The target is a putative pre-16S rRNA nuclease from a Candidatus Saccharibacteria bacterium.

Target sequence: MTQREYILGIDYGAQRVGVAVAHEVARLPRPLQTLKNDGSLMQQLEVLVNQESVARIVVGVPRNMDGSSSEQSSACEAFANELGGRVDVPVQTFDETLSSVEAEAALKRIGKPYSKPDIDAMAASLILERYITEGANA

Starting binder sequence: MSRRERRRRRIRRRREAAEKELVELFALIRRALRAPHVDEDEIRGLDDRLERIKRKYPDPEFIRLYRDAEWHIRELRLLRRARRRR

In silico complex, binder last:
């Protein structure tokens, strides 16, 4: 295994940013944590890239069901572009829908208590899962 | 082939063997996570396989992968318990 073999998944929100990881070989995502979206966000993400041996980053971009963009879509794209200027690994976007609804459903099936930050981290994990699945099978 | 070349070849083969076993383990875990049901014997089998791999390949470069597998096996147990409580 090389030193940088993890994919970092990001669910970007106005108040909170969900983060997940998946090893490129294992291809099995897990939620990692949720960060506050404040002035320290970019620094915290730079630290995570190193701590988690990240090789590349995937930022989820929510689309309307008809494929059109929204203000949140534009915010996610702007965030991905800014992050790409701050880190030394590739940052790409991935179109997604309804990941927060699916994330809460997934947490309910596990049956342990959860909070809104837990939903954000799980959403990032589901974004990675879809990214990996669509890349492998198309 | 020189002594140094033989040593490097053995190291590479060992790493490739470890990677193959880890890929197989993660495939089994992924299948179990997607299945509608998983019993305790299956989860224990995944645990046992992970522990065998850890003993066979204690190299530090795999520690994060071992922690990843442990997290997912723990999630399988949580899912199993949640289904029984319904």
């Amino acid at each position: 295994m090389t030193q940088r073999e993890y994919i970092l998944g990001i669910d970007y929100g106005a108040q909170r940013v969900g983060v997940a990881v998946a090893h490129e070989v294992a291809r099995l995502p897990r939620p990692l944590q949720t960060l506050k979206n404040d002035g320290s966000l970019m620094q915290q993400l730079e630290v995570l890239v190193n701590q988690e041996s990240v090789a590349r980053i995937v930022v989820g971009v929510p689309r309307n069901m008809d494929g059109s963009s929204s203000e949140q879509s534009s915010a996610c794209e702007a965030f991905a572009n800014e992050l790409g200027g701050r880190v030394d690994v590739p940052v790409q976007t991935f179109d997604e829908t309804l990941s927060s609804v699916e994330a809460e459903a997934a947490l309910k099936r596990i049956g342990k208590p959860y909070s809104k930050p837990d939903i954000d981290a799980m959403a990032a994990s589901l974004i990675l899962e879809r990214y990996i699945t669509e890349g492998a099978n198309a | 082939m020189s002594r140094r070349e033989r040593r490097r070849r053995r190291i590479r083969r060992r790493r490739e063997a470890a990677e193959k076993e880890l890929v197989e383990l993660f495939a089994l875990i992924r299948r179990a996570l997607r299945a509608p049901h998983v019993d305790e014997d299956e989860i224990r089998g995944l645990d046992d396989r992970l522990e065998r791999i850890k003993r066979k390949y204690p190299d530090p470069e795999f520690i994060r992968l071992y922690r990843d597998a442990e997290w997912h096996i723990r999630e399988l147990r949580l899912l199993r318990r949640a289904r029984r409580r319904r």

Every structure and every judgement of binding here comes from computation rather than experiment.

Introduced into the starting design, which is the first parent, F26Y+I29A+R64M produces a large loss in predicted binding. In the parent's first helix, F26 rests against target A26 and L28, and I29 against L28. On the third helix, R64 lies along target Y6, hydrogen-bonds to the backbone of Q51 and forms a salt bridge with E52. The variant has no reliable bound pose. Methionine cannot replace arginine's polar bonds, and alanine would cover less of L28, but the edits cannot be judged separately.

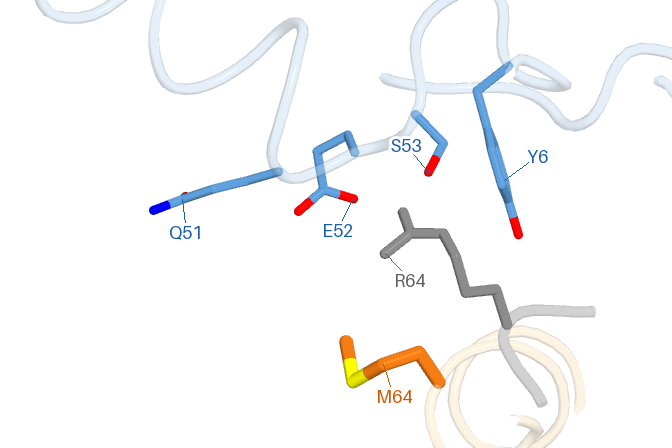
R64M beside target Y6, Q51, E52 and S53, with the old side chain gray, the new one orange and target residues blue. In every panel, a dashed line is a polar contact in that particular model; the text counts only contacts that most of the models share.

The verdict on H72F is essentially unchanged predicted binding, so the parent stays. H72, on the third helix, touches target L28 and R30 and hydrogen-bonds to the L28 backbone. Phenylalanine gives up that bond but also reaches target P29, while binder F26 loses touch with L28. The wider nonpolar contact may offset these losses.

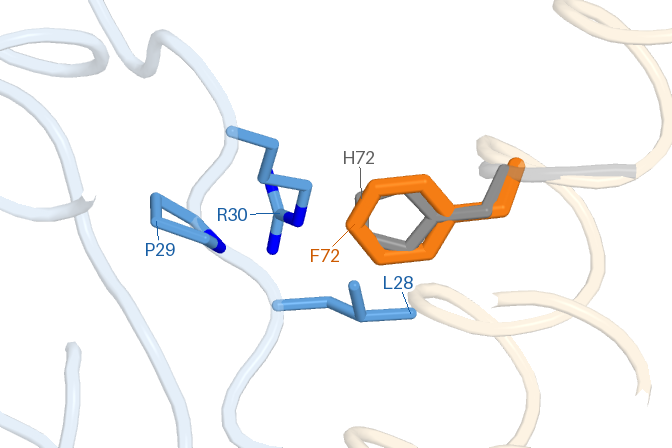
H72F with target L28, P29 and R30.

For this binder, F26L+R34F+E75Q is predicted to hinder binding greatly. Leucine at 26 still meets target A26 but no longer L28, and binder R30 loses its hydrogen bond to the A26 backbone. Positions 34 and 75 only graze the target before and after. A weakened hold on the loop carrying A26 and L28 is a plausible cause, although two charges also disappear.

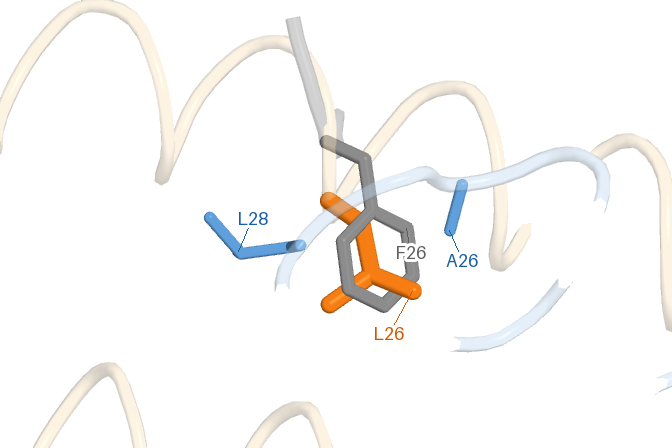
F26L with target A26 and L28.

H72Q+L79W probably impairs binding severely, as the model finds no dependable placement for the variant. Glutamine removes the ring that lay against target L28 and R30. Tryptophan adds considerable bulk where L79, further along the third helix, met target R109 and I110. Either could be responsible.

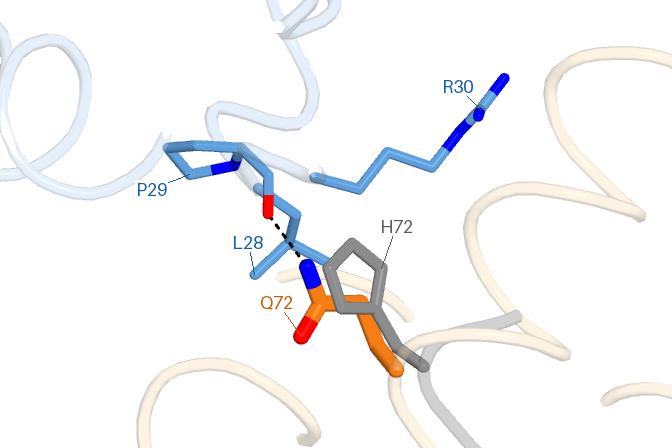
H72Q with target L28, P29 and R30.

The binder is altered by E19D+H72Y, and its predicted grip on the target is thereby loosened. Position 19, in the first helix, makes no lasting contact as either acid. Y72 hydrogen-bonds to the backbone of target L28, P29 and R30, but no longer lies against R30. Since phenylalanine was tolerated, the hydroxyl may cost more to bury than its bonds repay, though E19D could also contribute.

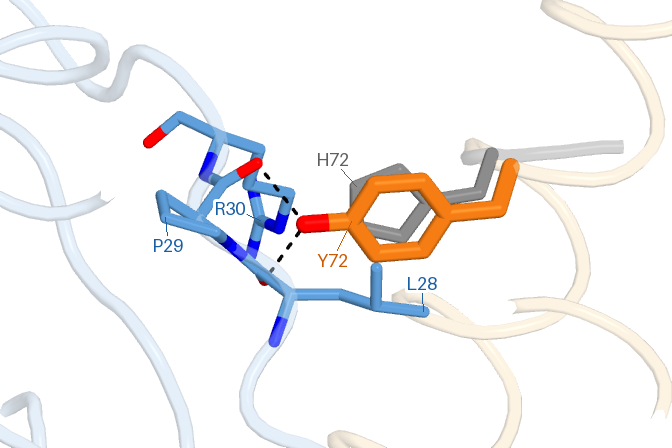
H72Y with target L28, P29 and R30.

Binding is next examined for E75V+A82L, and the prediction is a large loss relative to the parent. On the third helix, E75 only brushes target I110, and A82 skims R109, I110 and G111. The variant cannot be placed with confidence, which such faint contacts do little to explain. Leucine may crowd the target, or the branched valine may unsettle the helix.

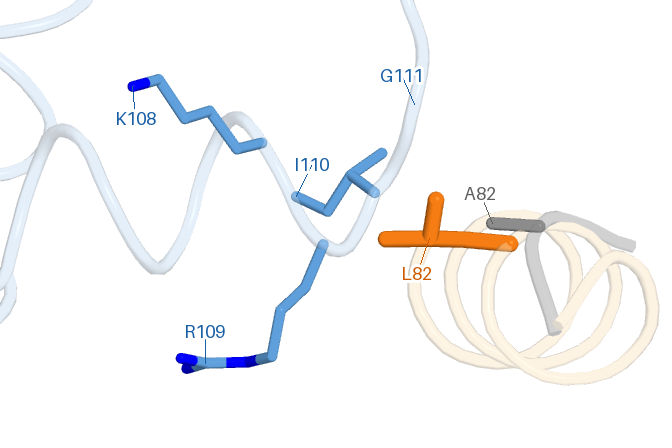
A82L, laid onto the parent's pose, with target K108, R109, I110 and G111.

Introduced into the parent, R85K produces no net change in computed binding and is not retained. R85, near the binder's C-terminus, just reaches target G111, whereas lysine has no persistent partner. The charge is conserved, and the lost contact appears dispensable.

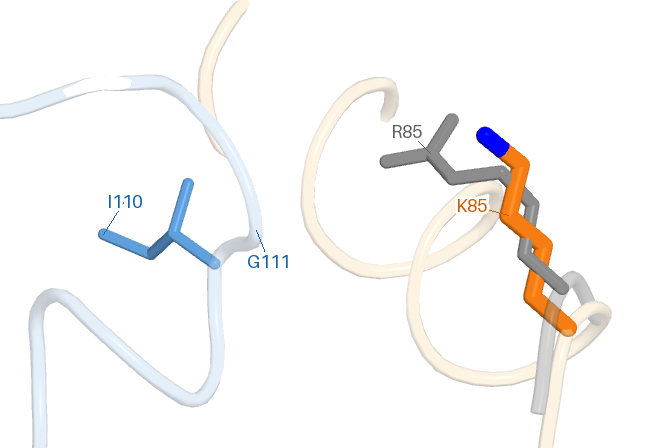
R85K with target I110 and G111.

The verdict on R15K+L79I is improved predicted binding, and this variant becomes the parent. Position 15, in the first helix, stays clear of the target. At 79, leucine touched target R109 and I110, whereas isoleucine touches only I110. Its branched shape may fit that nonpolar side chain better, but the contacts show no obvious gain and neither edit is isolated.

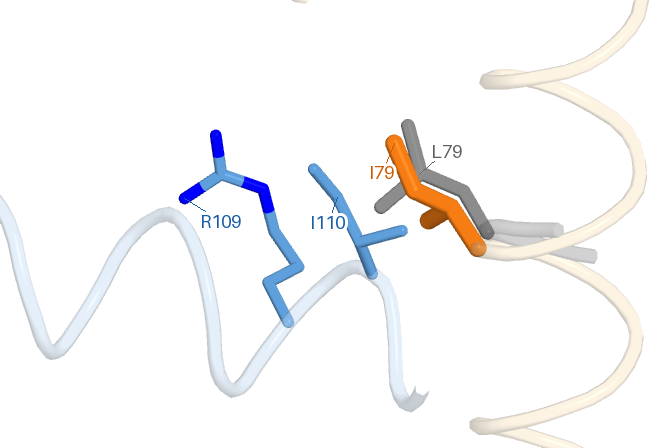
L79I with target R109 and I110.

For this binder, R64H+L78N+I79V is expected to hinder binding, and the parent stays. H64 remains against target Y6 and E52, keeps the hydrogen bond to the Q51 backbone and adds one from its own backbone to Y6, but the salt bridge with E52 is gone. Positions 78 and 79 both still touch target I110, now through a polar asparagine and a smaller valine. The lost charge pair and the thinner nonpolar cover are both possible causes.

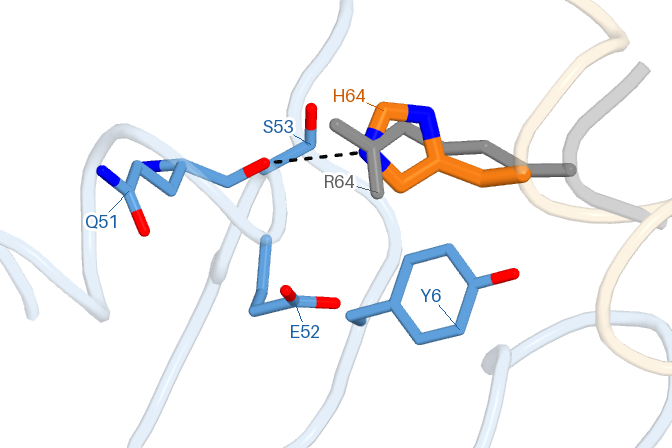
R64H with target Y6, Q51, E52 and S53.

L22I probably improves binding, according to the model, and is carried forward into a new parent. Neither side chain at this first-helix position has a stable contact with the target, so the contacts do not explain the gain. An indirect effect on how the binder's helices sit together is conceivable.

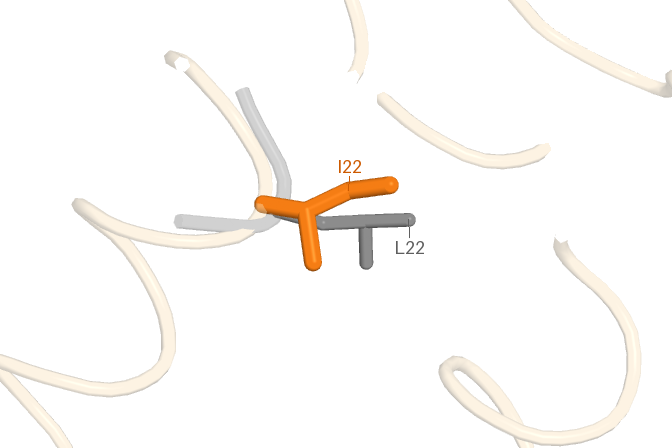
L22I, with no target residue close enough to be drawn.

The binder is altered by L65E, and its modelled grip is thereby greatly loosened. L65, on the third helix, lies against target H23. Glutamate keeps that contact and adds a hydrogen bond to H23, but brings its negative charge close to target E5. Repulsion, together with the cost of stripping water from a carboxylate, likely outweighs the new bond.

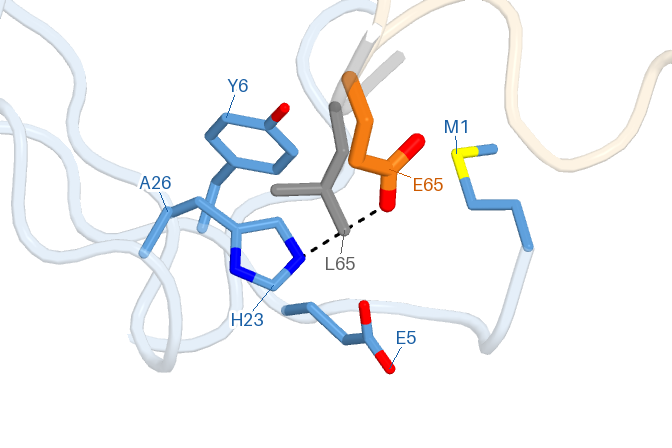
L65E with target M1, E5, Y6, H23 and A26.

For L33I+I79W+R83E, the computed result is a loss of binding relative to the parent. I33, in the first helix, makes fuller contact with target L28 than leucine did. E83 removes a positive charge near target R109 without finding a partner, and binder R64 gains a hydrogen bond to the backbone of target E52. These changes look harmless or useful, so suspicion falls on W79, which leaves target I110 for R109.

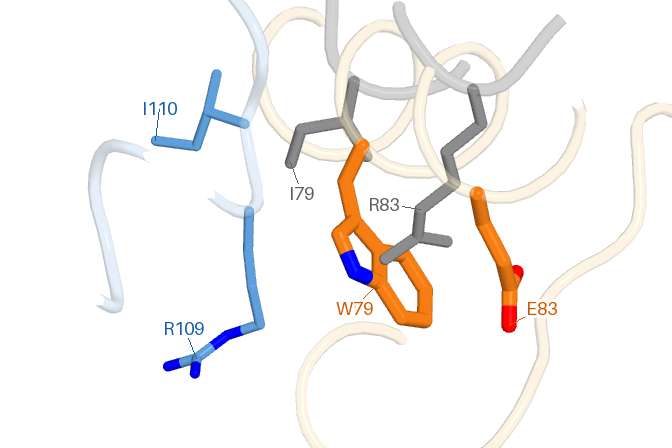
I79W and R83E with target R109 and I110.

Introduced into the parent, E19N+F26M+R64Y produces a large predicted loss in binding. Position 19 remains out of contact, and M26 meets target A26 and L28 as phenylalanine did. Y64 lies against target Y6, Q51 and E52 and bonds to Y6 and Q51, but lacks the hydrogen bond that arginine makes to S53 in this parent. Elsewhere, binder R30 loses a hydrogen bond to the backbone of target R27, and binder R34 a salt bridge with target E129. The damage appears spread over both helices and cannot be assigned to one edit.

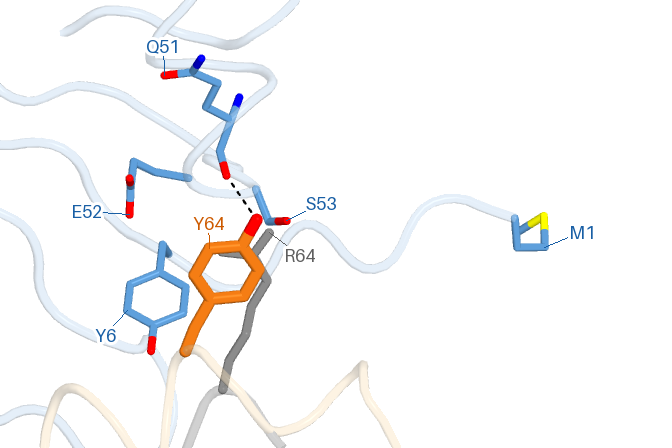
R64Y with target M1, Y6, Q51, E52 and S53.

The verdict on H72R is sharply reduced predicted binding. Arginine still touches target L28, but its hydrogen bond moves from the L28 backbone to that of P29, and contact with target R30 is lost. Binder L33 and R64 pick up contacts with target L28 and E52, respectively, without rescuing the variant. A long, flexible cation is probably a poor substitute for a compact ring beside a target arginine.

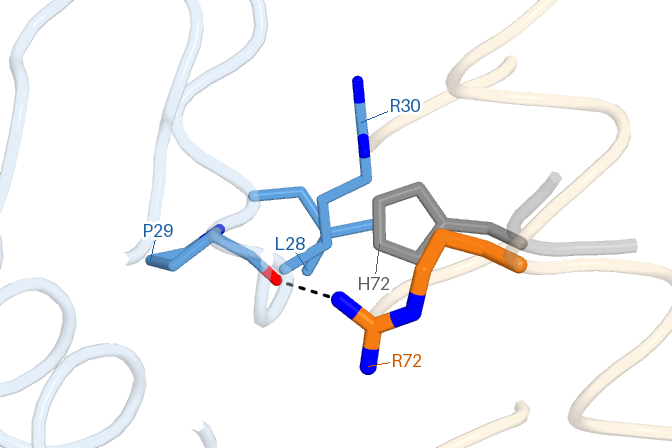
H72R with target L28, P29 and R30.

For this binder, H72I is predicted to hinder binding severely, leaving no credible bound pose. Isoleucine offers neither histidine's hydrogen bond to target L28 nor a flat face for L28 and R30. Since phenylalanine was tolerated without that bond, ring shape seems to matter more here than hydrophobicity alone.

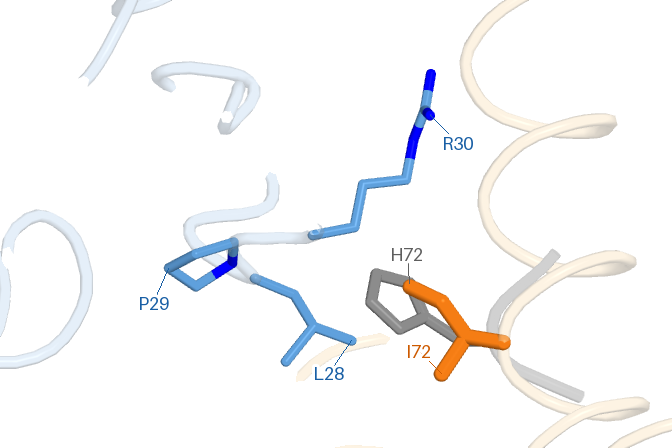
H72I with target L28, P29 and R30.

R34K+I79L probably impairs binding, as modelled, and is not kept. Lysine at 34, in the first helix, fails to maintain arginine's salt bridge with target E129, perhaps because it is shorter. Leucine at 79 still touches target I110. The result agrees with a preference for isoleucine there, but the lost salt bridge could equally account for it.

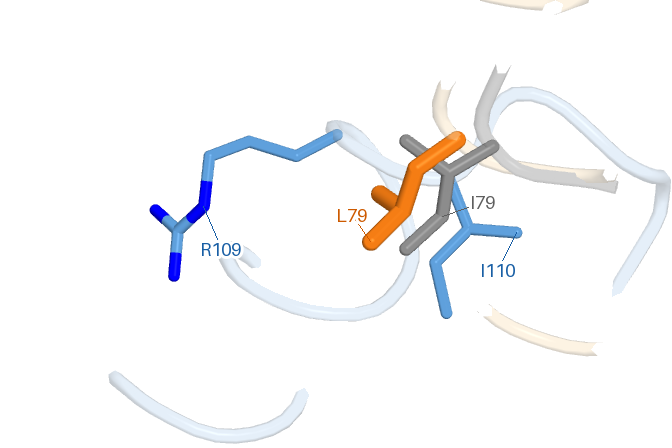
I79L with target R109 and I110.

The binder is altered by W71E, and its expected grip is thereby loosened. W71, on the third helix, covers target R30 and P31. Glutamate could in principle pair with that arginine, yet it makes no sustained contact. Binder R64 also trades its bond to the target Q51 backbone for one to E52 and approaches the like charge of target R30, while binder I79 gains contact with target R109. The broad indole surface seems more valuable here than a complementary charge.

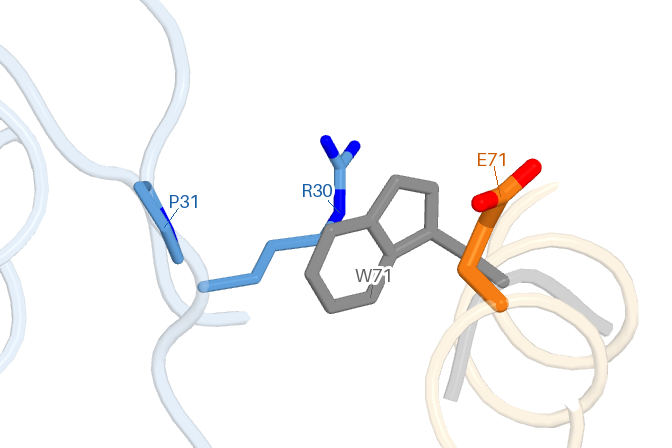
W71E with target R30 and P31.

When binding is computed for L78V, the result is parity with the parent, which is retained. In this parent, L78 rests against target K112, and valine does the same. The smaller side chain apparently suffices for this contact.

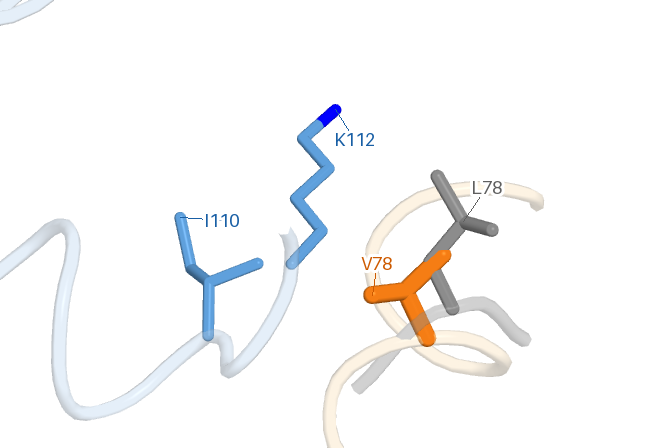
L78V with target I110 and K112.

Introduced into the parent, E19Y+D68E+H72F produces a gain in predicted binding, and all three edits are kept. Y19 reaches target V25, which glutamate did not. On the third helix, E68 preserves aspartate's contact and hydrogen bond with target Y6 and its salt bridge with target R30, and its longer chain also lies along R30. F72 again exchanges the L28 backbone bond for contact with target P29. Binder L65 spreads onto target V25 and A26, while binder V23 leaves V25 and binder R64 loses its bond to target Q51. H72F alone was neutral in an earlier parent, so the gain may come from the other two edits or from the combination.

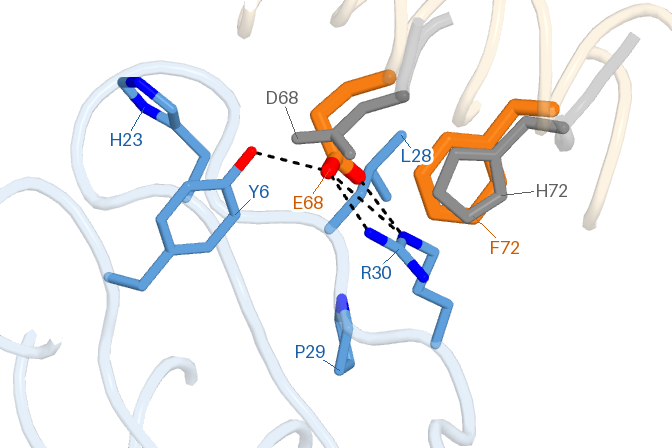
D68E and H72F with target Y6, H23, L28, P29 and R30.

This last variant is the best design overall. It carries R15K+E19Y+L22I+D68E+H72F+L79I, has a confidently modelled interface and is predicted to bind far better than the starting design.

Final binder sequence: MSRRERRRRRIRRRKEAAYKEIVELFALIRRALRAPHVDEDEIRGLDDRLERIKRKYPDPEFIRLYREAEWFIRELRLIRRARRRR

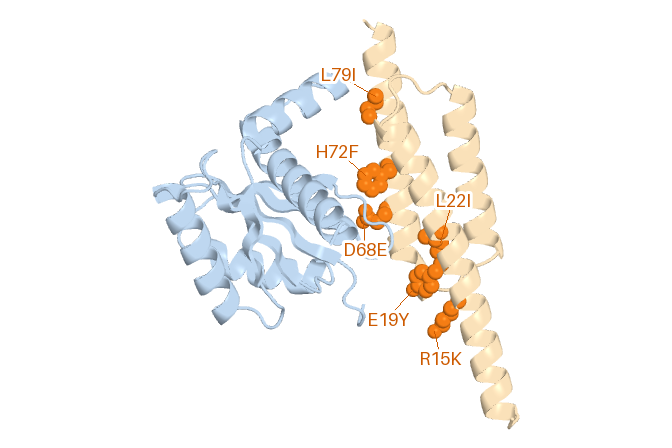
The whole final complex, with the target pale blue, the binder pale orange and side chains that differ from the start as orange spheres.

The predictions favor a binder that covers the target from H23 to R30 with largely nonpolar surface. In the final design, Y19 meets target V25, F26 and I29 enclose target L28, and L65 spans target H23, V25 and A26. Position 71 favors a broad ring against target R30, and position 72 a compact one, histidine or phenylalanine, beside target L28 to R30. Polar contacts frame this patch: binder R30 bonds to the target A26 backbone, R64 to target S53, and an acid at 68 to both target Y6 and R30. At a second site, a medium aliphatic side chain at 79, isoleucine in the best design, meets target I110, while binder E75 pairs with target K112 and binder R86 bonds to the backbone of target K108.

The predictions disfavor an acid at 65 or 71, and arginine or isoleucine at 72. Replacing F26 or R64, or placing tryptophan at 79, also fared poorly, though only ever alongside other edits. Extra hydrogen bonds did not ensure stronger predicted binding, and on this target they appear to be a poor trade for well-fitted nonpolar contact.